# Tuning a nanobody against Veg protein

The target is Veg protein from Eubacteriales.

Target sequence: MRKIVHGYQSAKLAISELKGLPMTFRINRGRNRFQYFSGVVEDIYPNIFTIRTDDEIQPVLSFSYNDLLTKNVQVQRPK

Starting nanobody, numbered sequentially along the chain: EVQLVESGGGLVQTGGSLRLSCTASGSGVRLDYMGWYRQVPGTQYELVAGIGLRGATIYEDSVKGRFTISRDNAKNTLYLQMNSLKPEDTGMYYCAGLTVDDFTLSWGQGTQVTVSS

Every structure and binding outcome here is computed, not measured.

## Mutant 1: positions 51, 54 and 101

The starting nanobody is the first template, the design to beat. This mutant changes isoleucine 51 to valine and arginine 54 to asparagine in the CDR2 loop, and aspartate 101 to glutamate in CDR3. Arg54 hydrogen-bonds to target Glu17, while Ile51 grazes target Leu13 and Asp101 grazes target Gln74 and Val75.

The prediction: a worse binder. No reliable bound structure emerges to explain why, and the template stays.

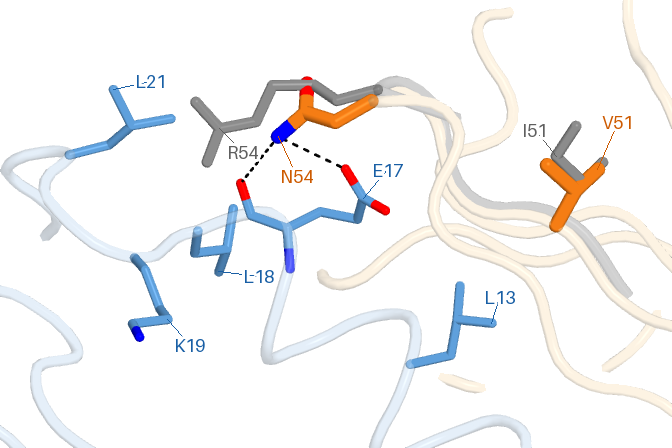
Arginine 54 to asparagine and isoleucine 51 to valine near target Leu13 and Glu17, with old side chains gray, new ones orange and target residues blue. Only one of the repeated predictions is pictured each time, with dashes for its possible hydrogen bonds; the text follows the consensus of the predictions, so the two can differ.

## Mutant 2: positions 98 and 103

In CDR3, the changes are leucine 98 to phenylalanine and phenylalanine 103 to glutamate. Leu98 brushes target Ser10 and Ala14, and Phe103 covers a hydrophobic patch formed by target Ala11, Ala14, Ile15 and Leu68.

Predicted affinity is severely compromised, and the complex cannot be modelled with confidence. Burying a carboxylate against nonpolar side chains is a likely cost, although Phe98 may contribute.

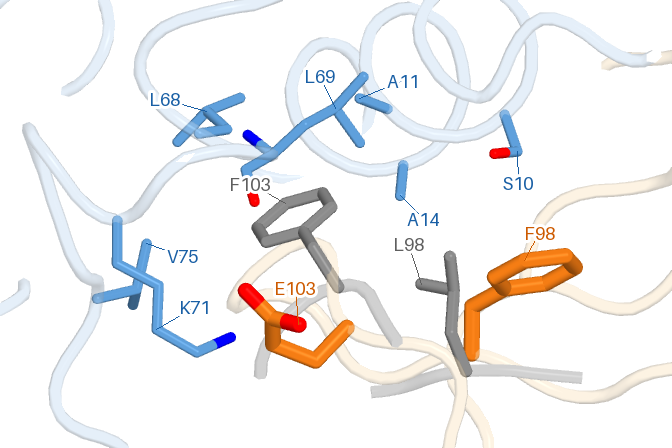
Phenylalanine 103 to glutamate and leucine 98 to phenylalanine, overlaid on the template's pose near target Ser10, Ala14 and Leu68.

## Mutant 3: positions 56, 101 and 103

This mutant changes alanine 56 to glycine, aspartate 101 to glutamate and phenylalanine 103 to isoleucine. Ala56, in CDR2, rests against target Leu13 and Glu17 and bonds to the latter through its backbone. Asp101 makes little contact, and Phe103 occupies the hydrophobic patch.

Against the template, computed affinity is similar, so nothing is kept. Glu101 gains a salt bridge to target Arg77 and a backbone hydrogen bond to target Gln74, and Ile103 meets target Ala11, Leu68 and Leu69. However, Gly56 keeps only its backbone bond, and binder Asp102 loses its backbone bond to target Lys71. Gains and losses may cancel.

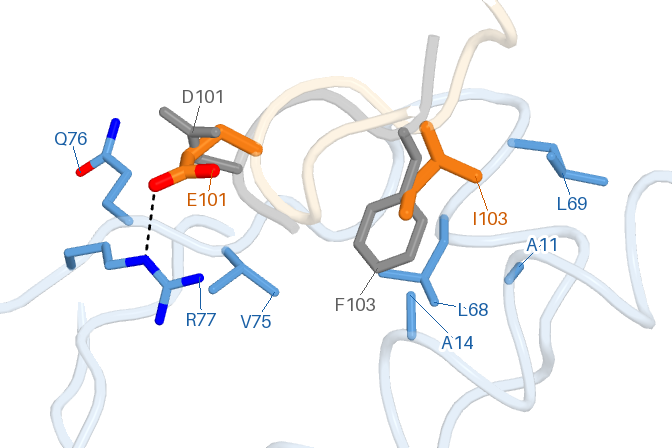
Phenylalanine 103 to isoleucine and aspartate 101 to glutamate, with target Ala11, Leu68, Leu69 and Arg77.

## Mutant 4: positions 53, 55 and 57

The changes, all in CDR2, are leucine 53 to isoleucine, glycine 55 to phenylalanine and threonine 57 to isoleucine. The backbones of Leu53 and Gly55 hydrogen-bond to target Glu17, and Thr57 skims target Leu13.

With these changes, the nanobody is expected to bind less strongly. Positions 53 and 55 lose their bonds to Glu17, and binder Ile58 leaves target Gln9, though binder Arg54 picks up target Leu21. The loop probably cradles the glutamate less well, perhaps because it needs the backbone angles that glycine allows.

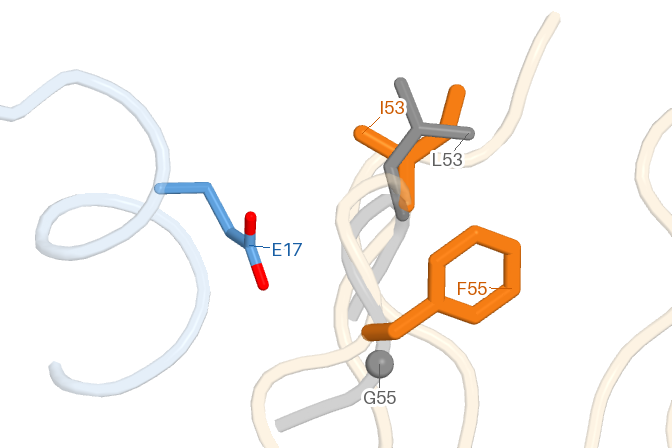
Leucine 53 to isoleucine and glycine 55 to phenylalanine beside target Glu17.

## Mutant 5: positions 33, 55 and 101

Here the changes are tyrosine 33 to aspartate, glycine 55 to proline and aspartate 101 to alanine. Tyr33, in CDR1, leans on target Ser10, Gly55 bonds to target Glu17, and Asp101 lies at the interface's edge.

The computed verdict: binding is much worse, with no dependable pose. Proline has no backbone NH to offer Glu17, which could be part of the cause.

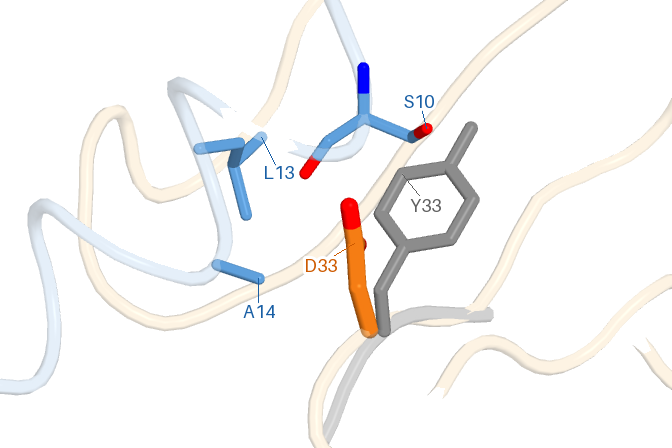
Tyrosine 33 to aspartate, overlaid on the template's pose near target Ser10, Leu13 and Ala14.

## Mutant 6: positions 50, 100 and 103

This mutant changes glycine 50 to alanine, valine 100 to threonine and phenylalanine 103 to serine. Gly50 just reaches target Leu13. In CDR3, Val100 nestles against target Ala14, Leu18 and Val75, next to the patch under Phe103.

The prediction: a far worse binder. Its placement is uncertain, but putting hydroxyl groups where hydrocarbon meets the target plausibly weakens CDR3's hydrophobic grip.

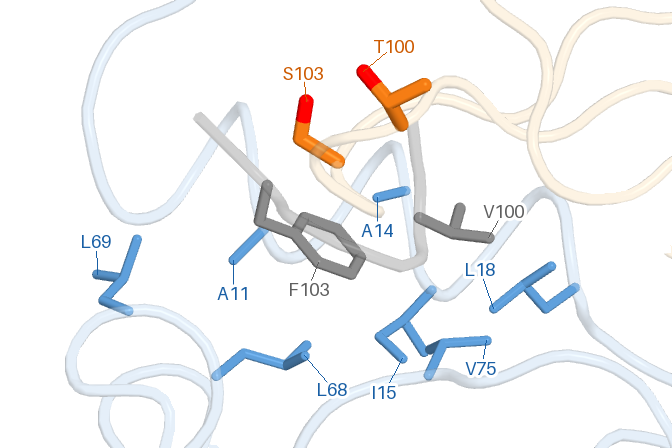
Phenylalanine 103 to serine and valine 100 to threonine, with target Ala14, Ile15, Leu18 and Leu68.

## Mutant 7: positions 30, 51 and 53

The changes are arginine 30 to leucine, isoleucine 51 to proline and leucine 53 to arginine. Arg30, in CDR1, has no lasting contact, Ile51 grazes target Leu13, and Leu53's backbone bonds to target Glu17.

Modelled affinity is badly compromised, and no convincing complex forms. Proline may distort the strand leading into CDR2, though its effect is not isolated.

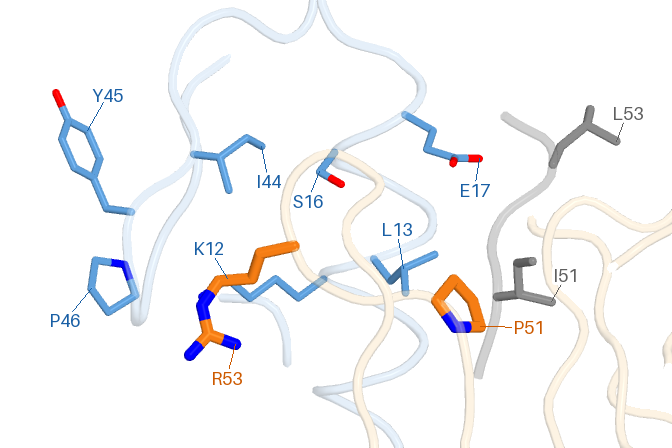
Leucine 53 to arginine and isoleucine 51 to proline, overlaid on the template's pose near target Leu13 and Glu17.

## Mutant 8: positions 53 and 103

This mutant pairs leucine 53 to lysine with phenylalanine 103 to leucine. The old residues engage target Glu17 and the hydrophobic patch, respectively.

Relative to the template, predicted affinity is far lower, without a trustworthy structure. Leucine preserves hydrophobicity, and isoleucine is tolerated at 103 in mutant 3, so the known contacts do not explain this drop.

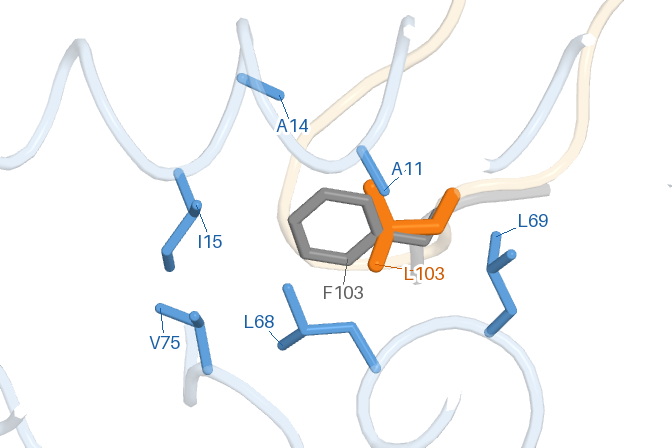
Phenylalanine 103 to leucine among target Ala11, Ala14, Ile15 and Leu68.

## Mutant 9: positions 53 and 98

The changes are leucine 53 to asparagine and leucine 98 to isoleucine. Leu53 holds target Glu17 through its backbone, and Leu98 lightly touches target Ser10 and Ala14.

Carrying both, the nanobody is expected to bind much less strongly. There is no settled pose to show why, though either side chain might affect the shape of its loop.

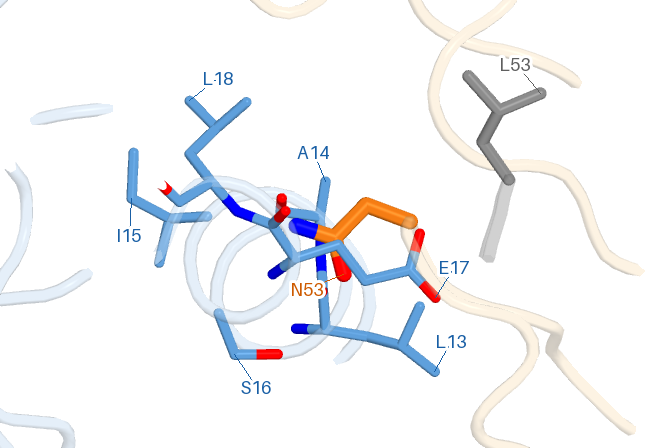
Leucine 53 to asparagine, overlaid on the template's pose near target Leu13 and Glu17.

## Mutant 10: positions 32, 52 and 100

This mutant changes aspartate 32 to tyrosine, glycine 52 to asparagine and valine 100 to lysine. Asp32, in CDR1, forms a salt bridge with target Arg77. Gly52 skims target Leu13 and Glu17, and Val100 meets target Ala14, Leu18 and Val75.

The modelled verdict: binding is greatly worsened, and the pose is unresolved. Removing the arginine's charge partner and placing lysine on a nonpolar surface are both plausible costs.

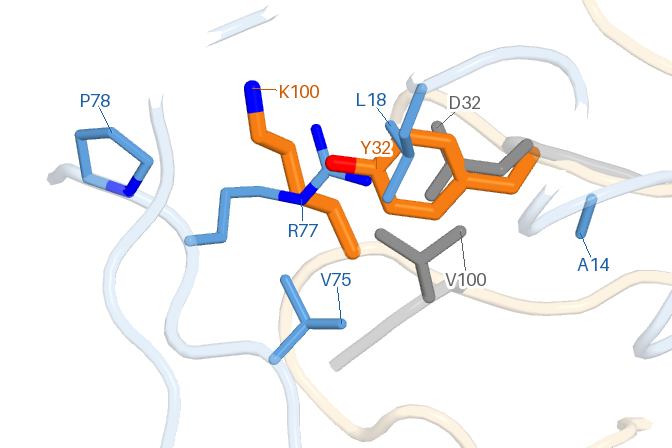
Valine 100 to lysine and aspartate 32 to tyrosine, overlaid on the template's pose near target Leu18, Val75 and Arg77.

## Mutant 11: positions 56 and 101

The changes are alanine 56 to serine and aspartate 101 to glutamate. Ala56 sits against target Leu13 and Glu17, and Asp101 brushes target Gln74 and Val75.

The prediction: a better binder, which becomes the template. Ser56 keeps alanine's contacts and adds a side-chain hydrogen bond to Glu17. Glu101, longer by a methylene, makes a salt bridge to target Arg77 and a backbone bond to Gln74. Both changes plausibly help by giving charged target residues another partner without sacrificing packing.

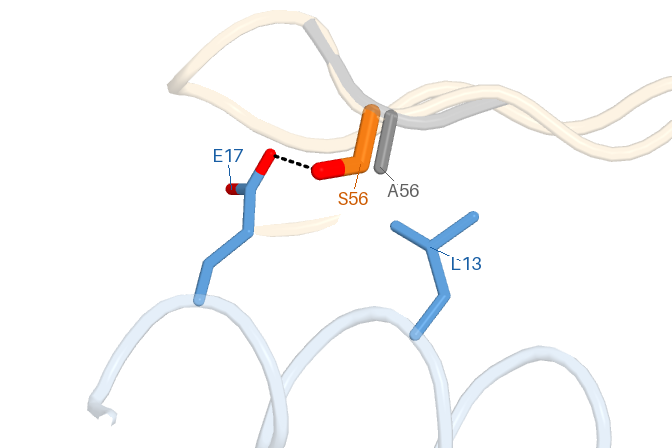
Alanine 56 to serine beside target Leu13 and Glu17.

## Mutant 12: positions 53 and 54

This mutant changes leucine 53 to arginine and arginine 54 to valine. Both old residues bond to target Glu17 through their backbones, and Arg54's side chain also lies against it and bonds to its backbone.

Compared with the template, computed affinity is higher, and both changes carry forward. The loop's backbone bonds persist and Val54 still rests on Glu17, but the side-chain bond is gone. The contacts do not explain the gain, though they suggest that the backbone does the essential work here.

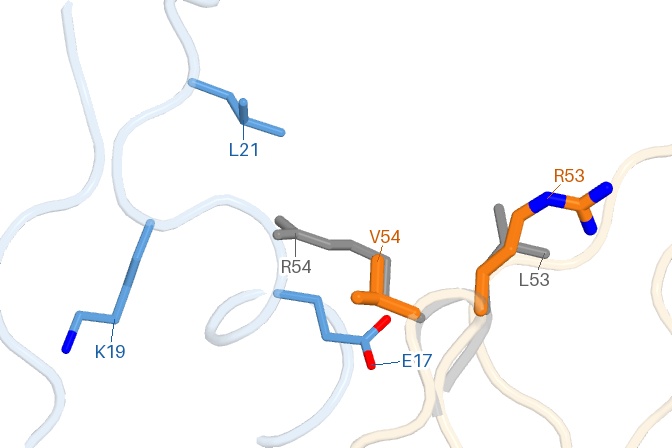
Arginine 54 to valine and leucine 53 to arginine, with target Glu17, Lys19 and Leu21.

## Mutant 13: positions 55 and 56

The changes are glycine 55 to aspartate and serine 56 to tyrosine. Both old residues hydrogen-bond to target Glu17, and Ser56 also touches target Leu13.

With this pair, the nanobody is predicted to bind far less strongly and cannot be placed reliably. Aspartate would likely repel Glu17, and tyrosine may crowd a spot that fits serine.

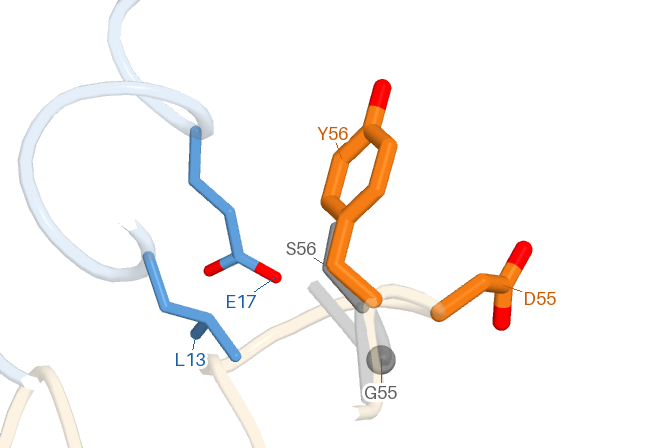
Serine 56 to tyrosine and glycine 55 to aspartate, overlaid on the template's pose near target Leu13 and Glu17.

## Mutant 14: positions 30, 54 and 56

This mutant changes arginine 30 to serine, valine 54 to alanine and serine 56 to glycine. Arg30 now lies near the similarly charged target Arg77, while Val54 and Ser56 hold target Glu17.

The computed verdict: binding is much worse. Ser30 makes no lasting contact, and Ala54 keeps valine's. Gly56 loses serine's hydrogen bonds and most of its packing, binder Gly55 releases Glu17, and binder Arg53 now sits near Arg77. The loop probably loosens, but context must matter, since glycine at 56 keeps its backbone bond in mutant 3.

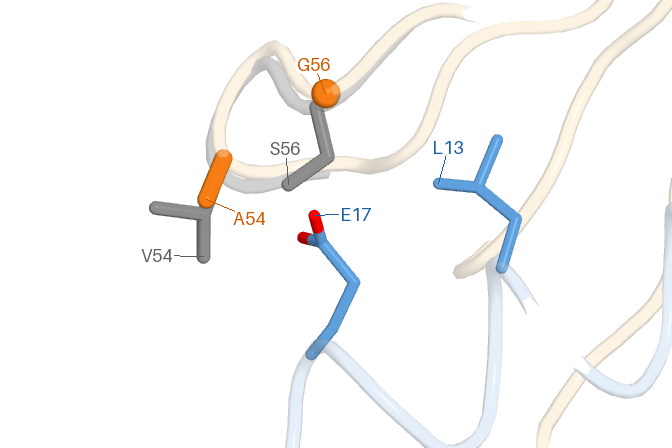
Serine 56 to glycine and valine 54 to alanine beside target Leu13 and Glu17.

## Mutant 15: positions 52 and 55

The changes are glycine 52 to lysine and glycine 55 to isoleucine. Gly52 grazes target Leu13 and Glu17, and Gly55's backbone bonds to that glutamate.

The prediction: a far worse binder, with no clear bound arrangement. Large side chains probably cannot fit here without reshaping CDR2.

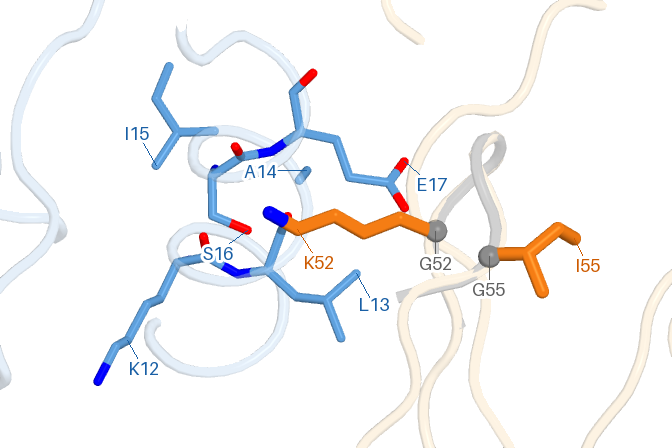
Glycine 52 to lysine and glycine 55 to isoleucine, overlaid on the template's pose near target Leu13, Ser16 and Glu17.

## Mutant 16: positions 98 and 100

This mutant changes leucine 98 to tyrosine and valine 100 to leucine. In the template, Leu98 skims target Ser10 and Ala14, and Val100 rests on target Ala14 and Leu18.

Predicted affinity is heavily compromised. Tyr98 hydrogen-bonds to target Ser10 and Ala11, and Leu100 adds target Ile15 and Val75. But binder Phe103 trades target Ala14 and Ile15 for Leu69, and binder Asp102 loses its backbone bond to target Lys71. The added bulk seems to buy new contacts by displacing more valuable ones.

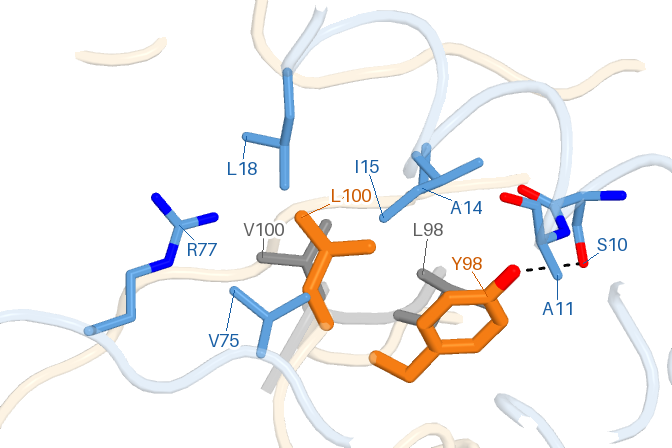
Valine 100 to leucine and leucine 98 to tyrosine, with target Ser10, Ala11, Ile15 and Leu18.

## Mutant 17: positions 53 and 101

The changes are arginine 53 to isoleucine and glutamate 101 to leucine. Arg53's backbone bonds to target Glu17, and Glu101 pairs with target Arg77.

Against the template, modelled affinity is much lower. Ile53 keeps the backbone bond, and Leu101 lies along target Val75, Gln76 and Arg77. The salt bridges from binder positions 101 and 32 both vanish, suggesting that nonpolar contact cannot replace charge pairing at this arginine, though Ile53 may share the blame.

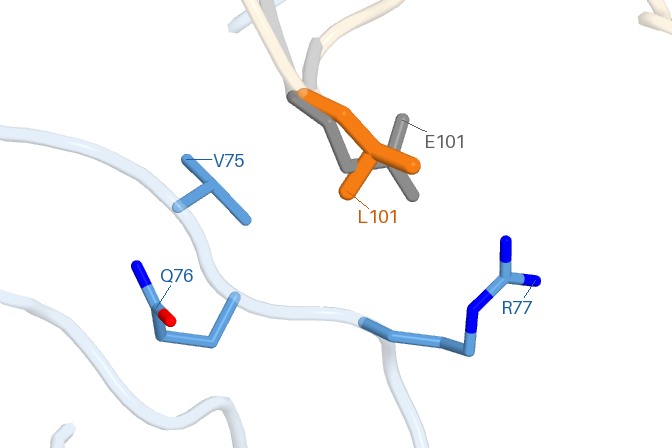
Glutamate 101 to leucine beside target Val75, Gln76 and Arg77.

## Mutant 18: positions 30, 33 and 58

This mutant changes arginine 30 to serine, tyrosine 33 to phenylalanine and isoleucine 58 to phenylalanine. Arg30 sits near target Arg77, Tyr33 contacts target Ser10 and Leu13, and Ile58, in CDR2, also meets Leu13.

Bearing these changes, the nanobody is expected to bind more strongly, and it becomes the template. Ser30 removes a like-charge encounter, Phe33 keeps the ring's contacts, and Phe58 lies against target Gln9. In the framework, Tyr37 gains contact with target Val5, and Gln44 with target Ile4 and His6. Less repulsion and broader packing may both contribute.

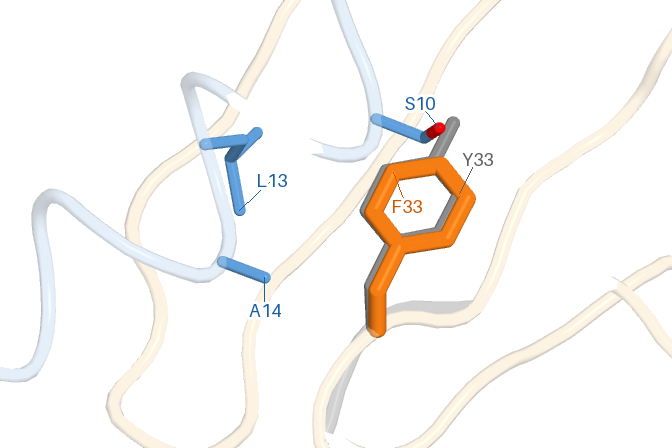
Tyrosine 33 to phenylalanine, with target Ser10, Leu13 and Ala14.

## What this target wants

Mutant 18 is the best design, predicted to bind far better than the start. It combines Ser30, Phe33, Arg53, Val54, Ser56, Phe58 and Glu101, and its interface is modelled with confidence.

Final sequence: EVQLVESGGGLVQTGGSLRLSCTASGSGVSLDFMGWYRQVPGTQYELVAGIGRVGSTFYEDSVKGRFTISRDNAKNTLYLQMNSLKPEDTGMYYCAGLTVEDFTLSWGQGTQVTVSS

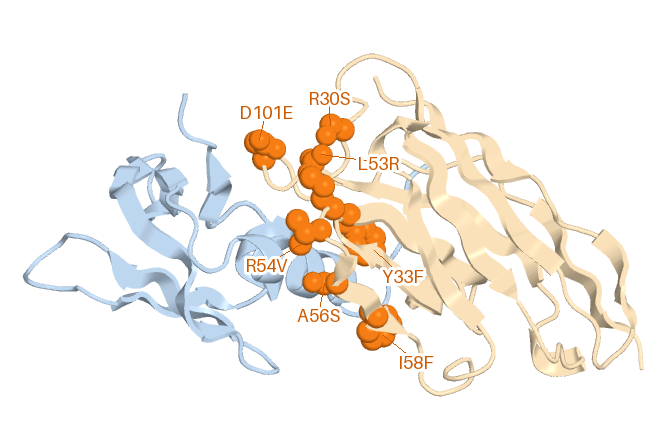
The final complex, with the target pale blue, the binder pale orange and side chains that differ from the start as orange spheres.

The predictions favor a CDR2 whose backbone at 53 to 56 cradles target Glu17, with glycines at 52 and 55 and a small hydrogen-bonding serine at 56. Positions 53 and 54 accept arginine and valine together, but not every combination fares well.

In CDR3, they favor a compact hydrophobic residue at 100 and phenylalanine at 103 against the nonpolar surface around target Ala14. Acidic residues suit the rim, where binder Asp32 and Glu101 pair with target Arg77, and binder Asp102 with target Lys71. Aromatic rings at 33 and 58 and a neutral residue at 30 also fit, while the framework lies along target Lys3 to His6.

Because the changes come in groups, the warnings are inferences. The predictions argue against proline in CDR2, bulk at 52, 55 or 56, polar residues at 100 or 103, enlarging 98 and 100 together, and removing the acids that face target Arg77.